Biochemist: The target is a DUF5365 family protein from Bacillaceae: MKVVYASTPEQEKQIEELIAYFYSDIFPSYFTDEEITEMEENNILSKVEMYKHYNGTVKEAIQIITSLQVIIHIIETIQYKNVSEYHRTAFKKNISFLEKYSLSFPFQIDSFSLPKTNIISYYCKPNNQFLV

The starting design is an antibody Fv, numbered sequentially along each chain: VH: EVQLQQSGPELVQPGASVKISCKTSGYTFTESYVHWVKQSHGKSLEWIGGINSDNGKTSYKQSFKDKATLTVDKSSSTAYMELNSLTSEDSAVYYCATGNLDYWGQGTLVTVSA VL: DILLTQSPAILSVSPGERVSFSCRASQSVMFALHWFQQRINGSPRLLIEYIDHLMSGIPSRFSGSGSGTDFTLTINSVESEDIADYYCQQDWKLPLTFGSGTKLEIK

Co-folded model of the target and the binder:
């Protein structure tokens, strides 16, 4: 019999903190309050929708955490580096990983190339700094 | 092809200022960043800062905030770095590079003599 | 600031040997680690981005590996043109930082 390891409460908390970081730190730099409210209403990065499809395994938790981390890195890095083919490919690939778990992220990388507001500080990442 | 041509070597006195130019060609200047990197003799590379060639927005390493000033001239596709209040610790080769650090200038030697 | 420590400071090898360059980060840089070559009197040259993605025109004898805080650049069969200093570099957090460097010499 194969052993499938259950995800830990800490990994699940990390997923929720990464999602919260998008809404608290990322989205406000690029979208208006009205647009962000519309995102919530349309289940963008919805933990509720994710938990409907999440089987609660370590493998799933690691994949979700990694994909959120990669997308965050790319969004923040393109504020001081050019968008490369690597960035475009990795952005799309990790969005596809998130969609498997109903974590909708329907943005092109170019939505994050020209911020509407000041960029959140890269020196002080939040307490949801990554365990993976 | 992409080229970054830097201004020539500088021999200067302590307390002086120097302005290094980085003329670019072979790519769209206004859709890129320019980075500046210091290399002291026998030492590693140290990032100074970067500038967005379109809007002039800058990022600096904290230790260089009061030492270096980055600017761009879009009409000539040229980036500049000015170093002020020079000391012997500022003697180094200074490089400009494109936004992904994939194309580099030839370097500019700055020597601060006593 | 994220400190990148490279070891050893000098590698001295014969042509055709396999060599590995070590880079250790003071905190996790995830996948955001890159490798540069600098030949004598030359400018830095980007070899590998994001751990293991060889830049265009870089010979296949170069490879990268690693995770988190420990990274390795490998040359499977050293050629005389590979004589250079090698640096790792991270862009996980500002400021961008470079490693201390490893000099490759041919015996």
């Amino acid at each position: 019999m194969k052993v499938v390891y259950a995800s830990t409460p800490e990994q699940e908390k990390q997923i929720e903190e990464l999602i919260a970081y998008f809404y608290s730190d990322i989205f406000p730099s690029y979208f208006t309050d009205e647009e962000i409210t519309e995102m919530e209403e349309n289940n963008i990065l919805s933990k509720v929708e994710m938990y409907k499809h999440y089987n609660g395994t370590v493998k799933e938790a690691i994949q979700i955490i990694t994909s959120l981390q990669v997308i965050i890195h790319i969004i923040e890095t393109i504020q001081y580096k050019n968008v490369s083919e690597y960035h475009r490919t990795a952005f799309k690939k990790n969005i596809s990983f998130l969609e498997k778990y109903s974590l909708s992220f329907p943005f092109q990388i170019d939505s994050f190339s020209l911020p509407k507001t000041n960029i959140i500080s890269y020196y002080c990442k939040p307490n949801n700094q990554f365990l993976v | 092809e992409v080229q970054l041509q830097q201004s020539g070597p500088e021999l200067v006195q302590p307390g002086a200022s120097v302005k290094i130019s980085c003329k670019t060609s072979g790519y769209t200047f206004t859709e890129s960043y320019v980075h500046w990197v210091k290399q002291s003799h026998g030492k590693s590379l140290e990032w100074i800062g970067g500038i967005n060639s379109d809007n002039g927005k800058t990022s600096y390493k904290q230790s260089f905030k009061d030492k270096a000033t980055l600017t761009v001239d879009k009409s000539s596709s040229t980036a500049y770095m000015e170093l002020n209040s020079l000391t012997s610790e500022d003697s180094a080769v200074y490089y400009c590079a494109t936004g992904n650090l994939d194309y580099w200038g030839q370097g500019t030697l700055v020597t601060v003599s006593a | 600031d994220i400190l990148l420590t490279q070891s050893p400071a000098i590698l001295s090898v014969s042509p055709g040997e396999r060599v590995s360059f070590s880079c250790r980060a003071s905190q996790s840089v995830m996948f955001a680690l890159h490798w540069f070559q600098q030949r004598i009197n030359g400018s830095p040259r980007l070899l590998i981005e994001y751990i293991d993605h060889l830049m265009s025109g870089i010979p296949s004898r170069f490879s990268g590996s690693g995770s988190g805080t420990d990274f390795t650049l490998t040359i499977n069969s050293v050629e005389s043109e590979d004589i250079a200093d090698y640096y790792c570099q991270q862009d996980w957090k500002l400021p961008l930082t470079f490693g201390s460097g490893t000099k490759l010499e041919i015996k």

How does it sit?

Structural biologist: All structures and binding effects here are computed, not measured. Heavy-chain S32, Y33, H35 and N100 hydrogen-bond along the target's I78–N82 stretch, where a helix runs into a loop. Light-chain L94 and L96 flank target Y80, and light-chain D91 forms a salt bridge with target K81. Light-chain F31, Y50, H53 and W92 cover a helical patch around target H73, Y86 and H87.

Biochemist: Is the heavy-chain N100→F/light-chain K93→N variant predicted to be a poorer binder than the start?

Structural biologist: Yes, far poorer, with no reliable pose. In CDR-H3, N100 hydrogen-bonds to the backbone of target N82, which phenylalanine's side chain cannot do. K93 has no steady contact, so I suspect position 100, but the pair isn't separated.

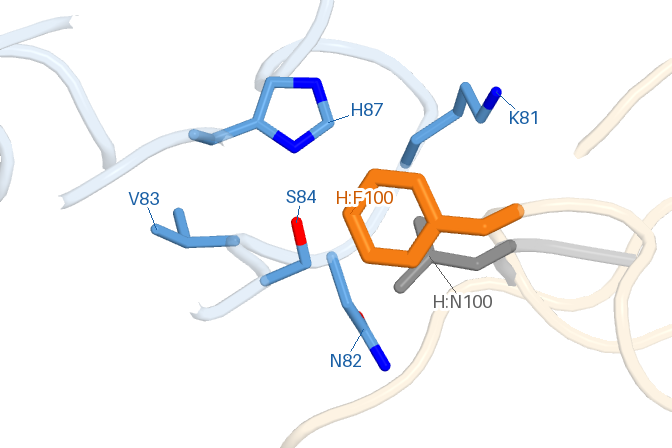
Heavy-chain N100→F near target K81–S84 and H87, with the old side chain gray, the new one orange and the target blue. Here and below, any dashes link polar atoms that lie close in one sampled model; the discussion ignores those that don't recur across predictions.

Biochemist: Is heavy-chain D54→Y predicted to bind tighter or looser?

Structural biologist: Neither; it roughly matches the baseline. This CDR-H2 aspartate has no lasting contact, and the tyrosine's reach to target P115 apparently adds little.

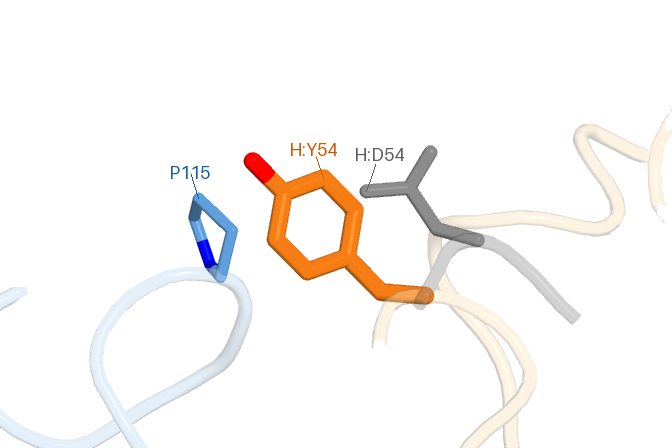
Heavy-chain D54→Y with target P115.

Biochemist: Would heavy-chain Y33→H/light-chain H53→Y be a predicted gain or loss?

Structural biologist: A gain, and the new baseline. In CDR-H1, histidine keeps tyrosine's packing against target Q79–K81 and its bond to the Q79 backbone, trading a hydrogen bond to the I78 backbone for an extra one to N82. In CDR-L2, Y53 rests on target Y86 as histidine did. Either mutation could be responsible.

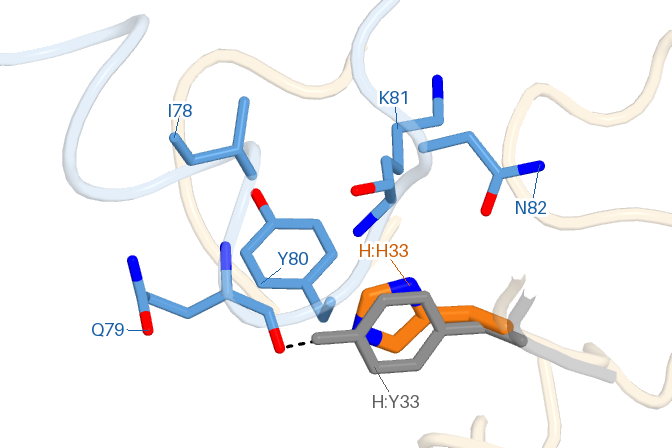
Heavy-chain Y33→H beside target I78–N82.

Biochemist: Is heavy-chain S59→G/light-chain Y50→I expected to be a poorer binder?

Structural biologist: Yes, much poorer, and its placement is uncertain. S59 only grazes target Y80, whereas Y50 hydrogen-bonds to target H73 and H87 and packs against them and Y86. Losing that ring and hydroxyl is the likelier cause, though both mutations come together.

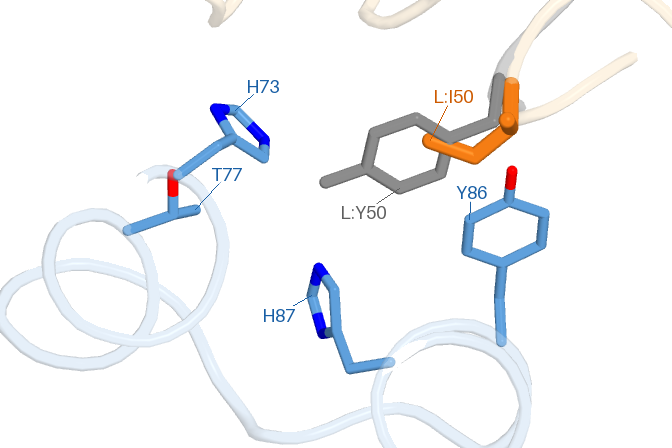
Light-chain Y50→I, overlaid on the earlier pose, with target H73, T77, Y86 and H87.

Biochemist: Is heavy-chain S59→L modelled as tighter or looser?

Structural biologist: Tighter, so it carries forward. Leucine in CDR-H2 packs against target Y80, which serine hardly reaches. That added contact may help, although light-chain D91 loses its backbone hydrogen bond to Y80.

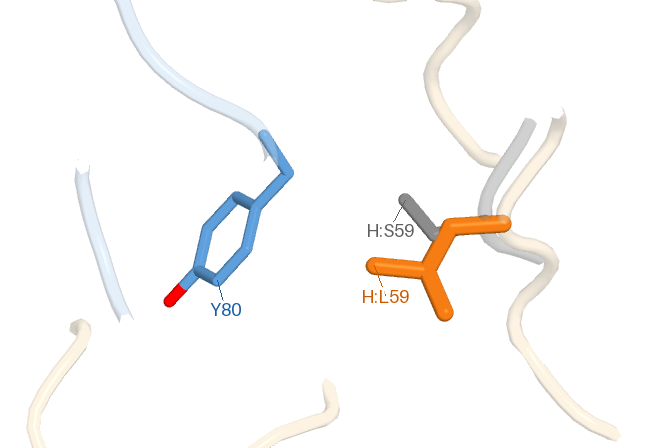
Heavy-chain S59→L with target Y80.

Biochemist: On this baseline, would heavy-chain D54→Y be a computed gain or loss?

Structural biologist: Neither one. Here neither side chain holds a steady contact, suggesting the position lies outside the working interface.

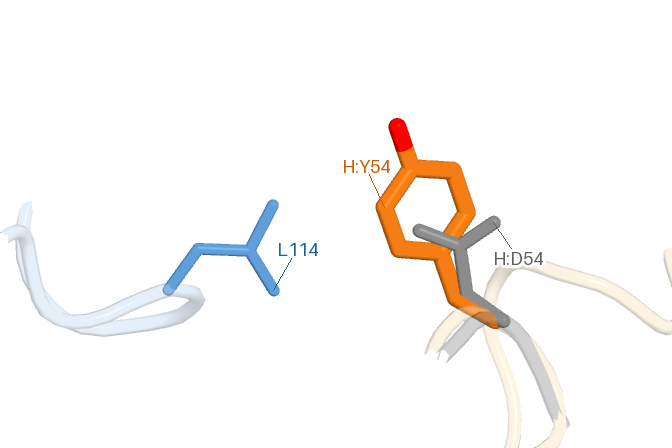
Heavy-chain D54→Y near target L114, with the old binder overlaid on the new pose.

Biochemist: Is heavy-chain H33→M predicted to be a poorer binder?

Structural biologist: Yes. Methionine retains packing on target Y80 but gives up the contacts with Q79, K81 and N82. This stretch seems to suit a ring that can also hydrogen-bond.

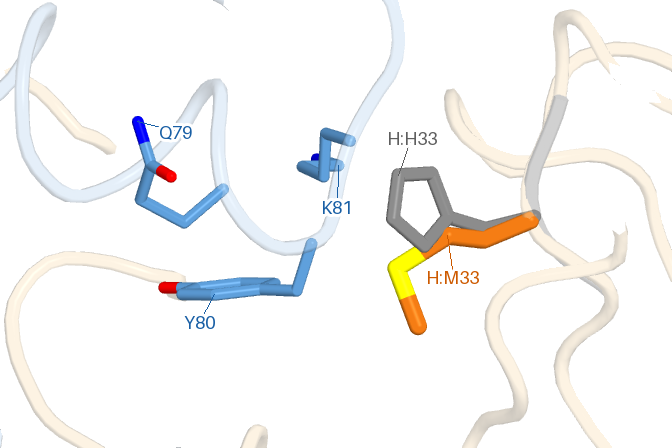
Heavy-chain H33→M with target Q79–K81, the old binder overlaid on the new pose.

Biochemist: Should we expect heavy-chain H33→A/light-chain M30→P to bind tighter or looser?

Structural biologist: Much looser. Alanine merely brushes target Y80 and N82, losing histidine's packing and hydrogen bonds. Position 30 skims target Q69 either way, but neighbouring light-chain F31 loses target Y86. Proline may distort CDR-L1, so both mutations could contribute.

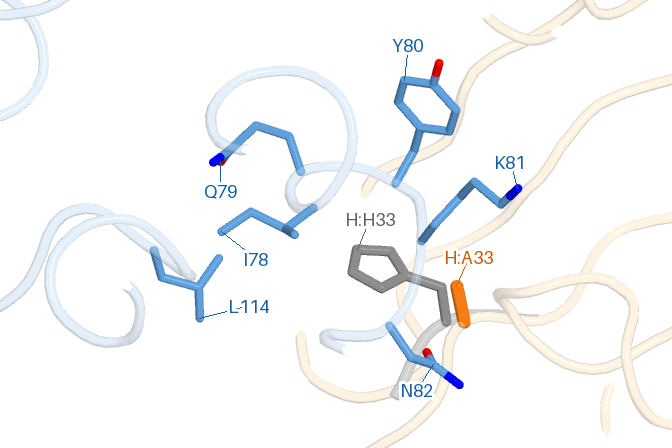
Heavy-chain H33→A with target I78–N82 and L114.

Biochemist: Would heavy-chain G99→K be a gain or a loss in the predictions?

Structural biologist: A large loss, with no dependable pose. This CDR-H3 glycine sits just within reach of target Y80–N82, probably leaving no room for a long side chain.

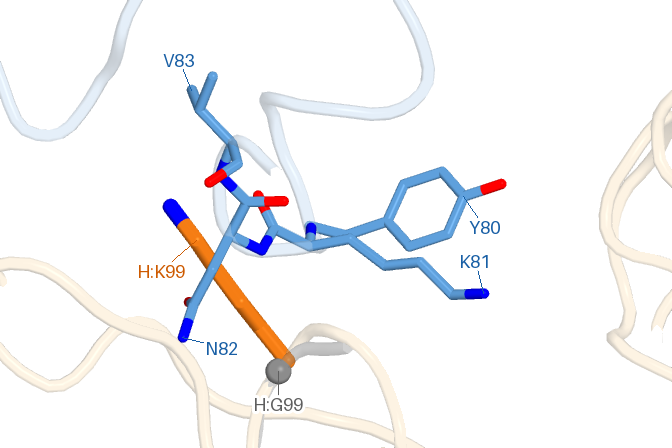
Heavy-chain G99→K, overlaid on the earlier pose, with target Y80–V83.

Biochemist: Is light-chain L96→R modelled as a poorer binder?

Structural biologist: No, a better one, and it becomes the baseline. In CDR-L3, arginine keeps leucine's contact with target Y80 and also packs against K81, despite their like charges. K81 gains a hydrogen bond from its backbone to heavy-chain H33, another with light-chain Y50, and packing with heavy-chain N100. That fuller enclosure seems to outweigh both the repulsion and the loss of heavy-chain S32's bond to target N82.

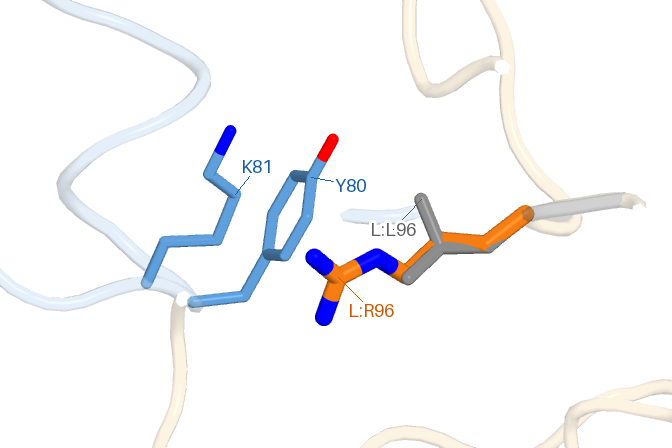
Light-chain L96→R with target Y80 and K81, the old binder overlaid on the new pose.

Biochemist: Is light-chain R96→K predicted to be tighter or looser?

Structural biologist: Far looser. Lysine still touches target Y80, but not K81, and those added contacts around K81 vanish. Positive charge alone evidently isn't enough; arginine's broad, flat guanidinium group may be what fits.

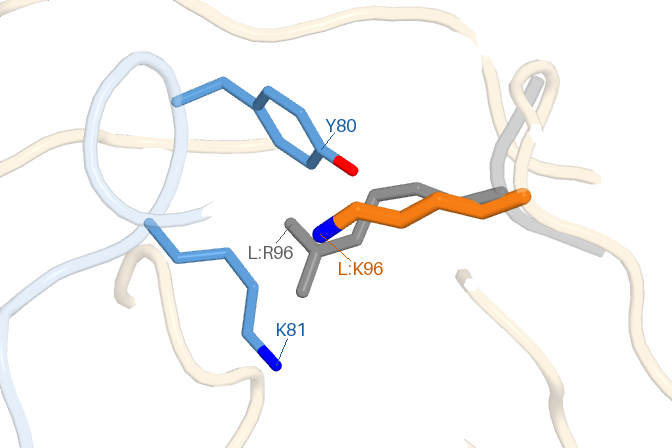
Light-chain R96→K with target Y80 and K81.

Biochemist: Would light-chain Y53→F be an expected gain or loss?

Structural biologist: Neither, so tyrosine stays. Phenylalanine keeps the contact with target Y86 and adds E85. The hydroxyl looks dispensable.

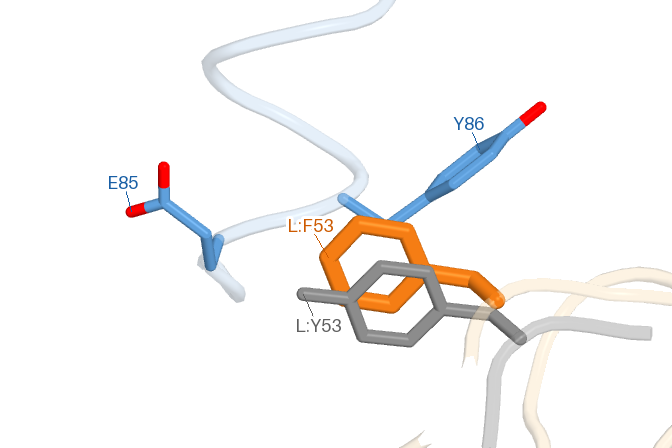
Light-chain Y53→F with target E85 and Y86.

Biochemist: Is heavy-chain G99→R computed to be a poorer binder?

Structural biologist: Yes, by a wide margin, and no convincing pose emerges. Like lysine, it puts bulk and positive charge where glycine lightly touches target Y80, K81 and N82. Crowding, repulsion or both could explain it.

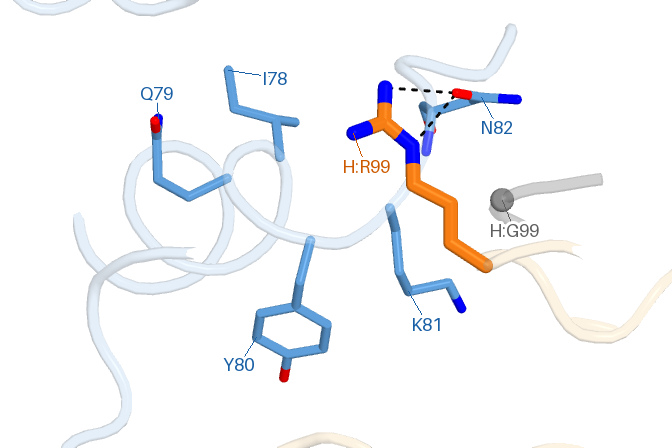
Heavy-chain G99→R with target I78–N82.

Biochemist: Is light-chain S28→H/L94→G modelled as tighter or looser?

Structural biologist: Much looser. Position 28 makes no steady contact either way. Glycine loses L94's packing on target Y80 and only skims Y122 and Y123. That loss, perhaps with a floppier CDR-L3, is the likelier cause, but it isn't isolated.

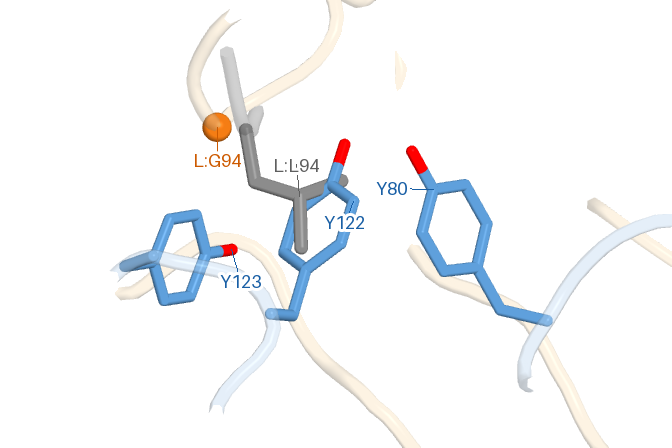
Light-chain L94→G with target Y80, Y122 and Y123.

Biochemist: Would heavy-chain L59→E be a predicted gain or loss?

Structural biologist: Neither one, so leucine remains. Glutamate hardly touches target Y80, so packing alone doesn't explain leucine's earlier advantage over serine.

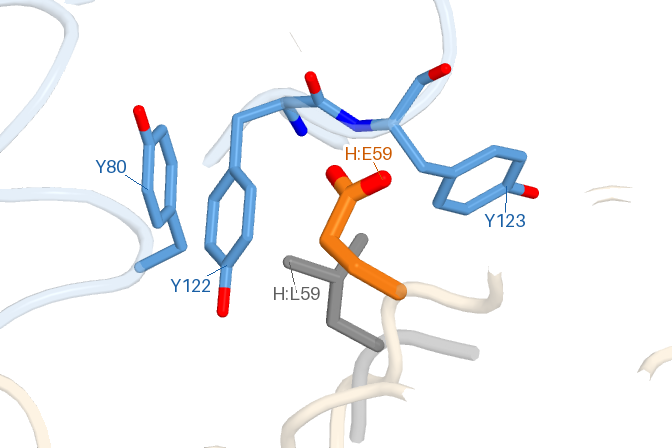
Heavy-chain L59→E with target Y80, Y122 and Y123.

Biochemist: Is light-chain Y50→V expected to be a poorer binder?

Structural biologist: Yes, far poorer. Valine keeps only target Y86, losing the hydrogen bonds to H73, K81 and H87. The pose shifts: heavy-chain K57 meets target I119, while light-chain E49 and Y53 leave Y86, and E49 loses its bond to target S84. Tyrosine appears to anchor this side.

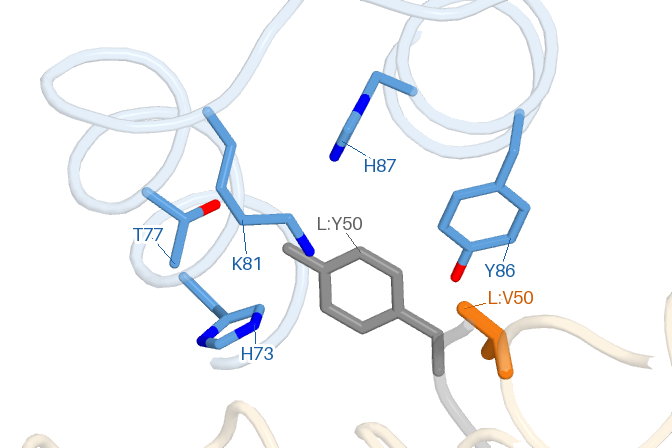
Light-chain Y50→V with target H73, T77, K81, Y86 and H87.

Biochemist: Which design is best overall?

Structural biologist: The one carrying heavy-chain Y33→H/S59→L and light-chain H53→Y/L96→R. It is predicted to bind far better than the start, with a confidently modelled interface: VH: EVQLQQSGPELVQPGASVKISCKTSGYTFTESHVHWVKQSHGKSLEWIGGINSDNGKTLYKQSFKDKATLTVDKSSSTAYMELNSLTSEDSAVYYCATGNLDYWGQGTLVTVSA VL: DILLTQSPAILSVSPGERVSFSCRASQSVMFALHWFQQRINGSPRLLIEYIDYLMSGIPSRFSGSGSGTDFTLTINSVESEDIADYYCQQDWKLPRTFGSGTKLEIK

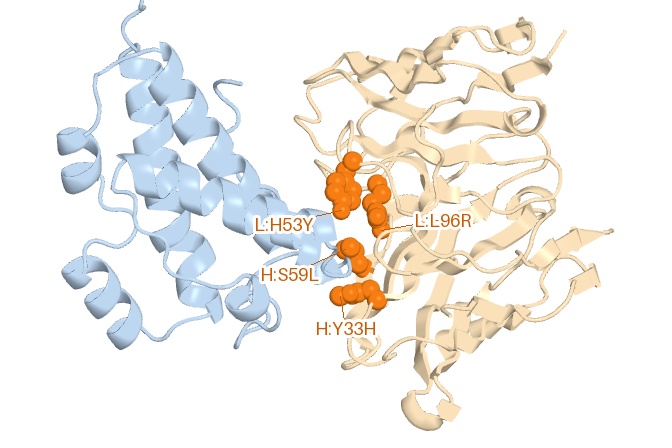
The final complex, with the target pale blue, the binder pale orange and the changed side chains as orange spheres.

Biochemist: What does this target want from a binder?

Structural biologist: The predictions favor enclosing target Y80 and K81 while hydrogen-bonding to the surrounding backbone. On the heavy chain, that means a polar ring such as histidine at 33, H35 and N100 as backbone partners, and glycine at 99. On the light chain, it means D91 for the salt bridge, leucine at 94 and arginine at 96. The target's H73, Y86 and H87 patch favors aromatics, especially light-chain Y50 with its hydroxyl, alongside F31, W92 and tyrosine or phenylalanine at 53.

Heavy-chain 54 seems tolerant, and heavy-chain 59 accepts leucine or glutamate. The predictions argue against long, positive side chains at heavy-chain 99, lysine at light-chain 96, and replacing the rings at heavy-chain 33 or light-chain 50 with aliphatic side chains.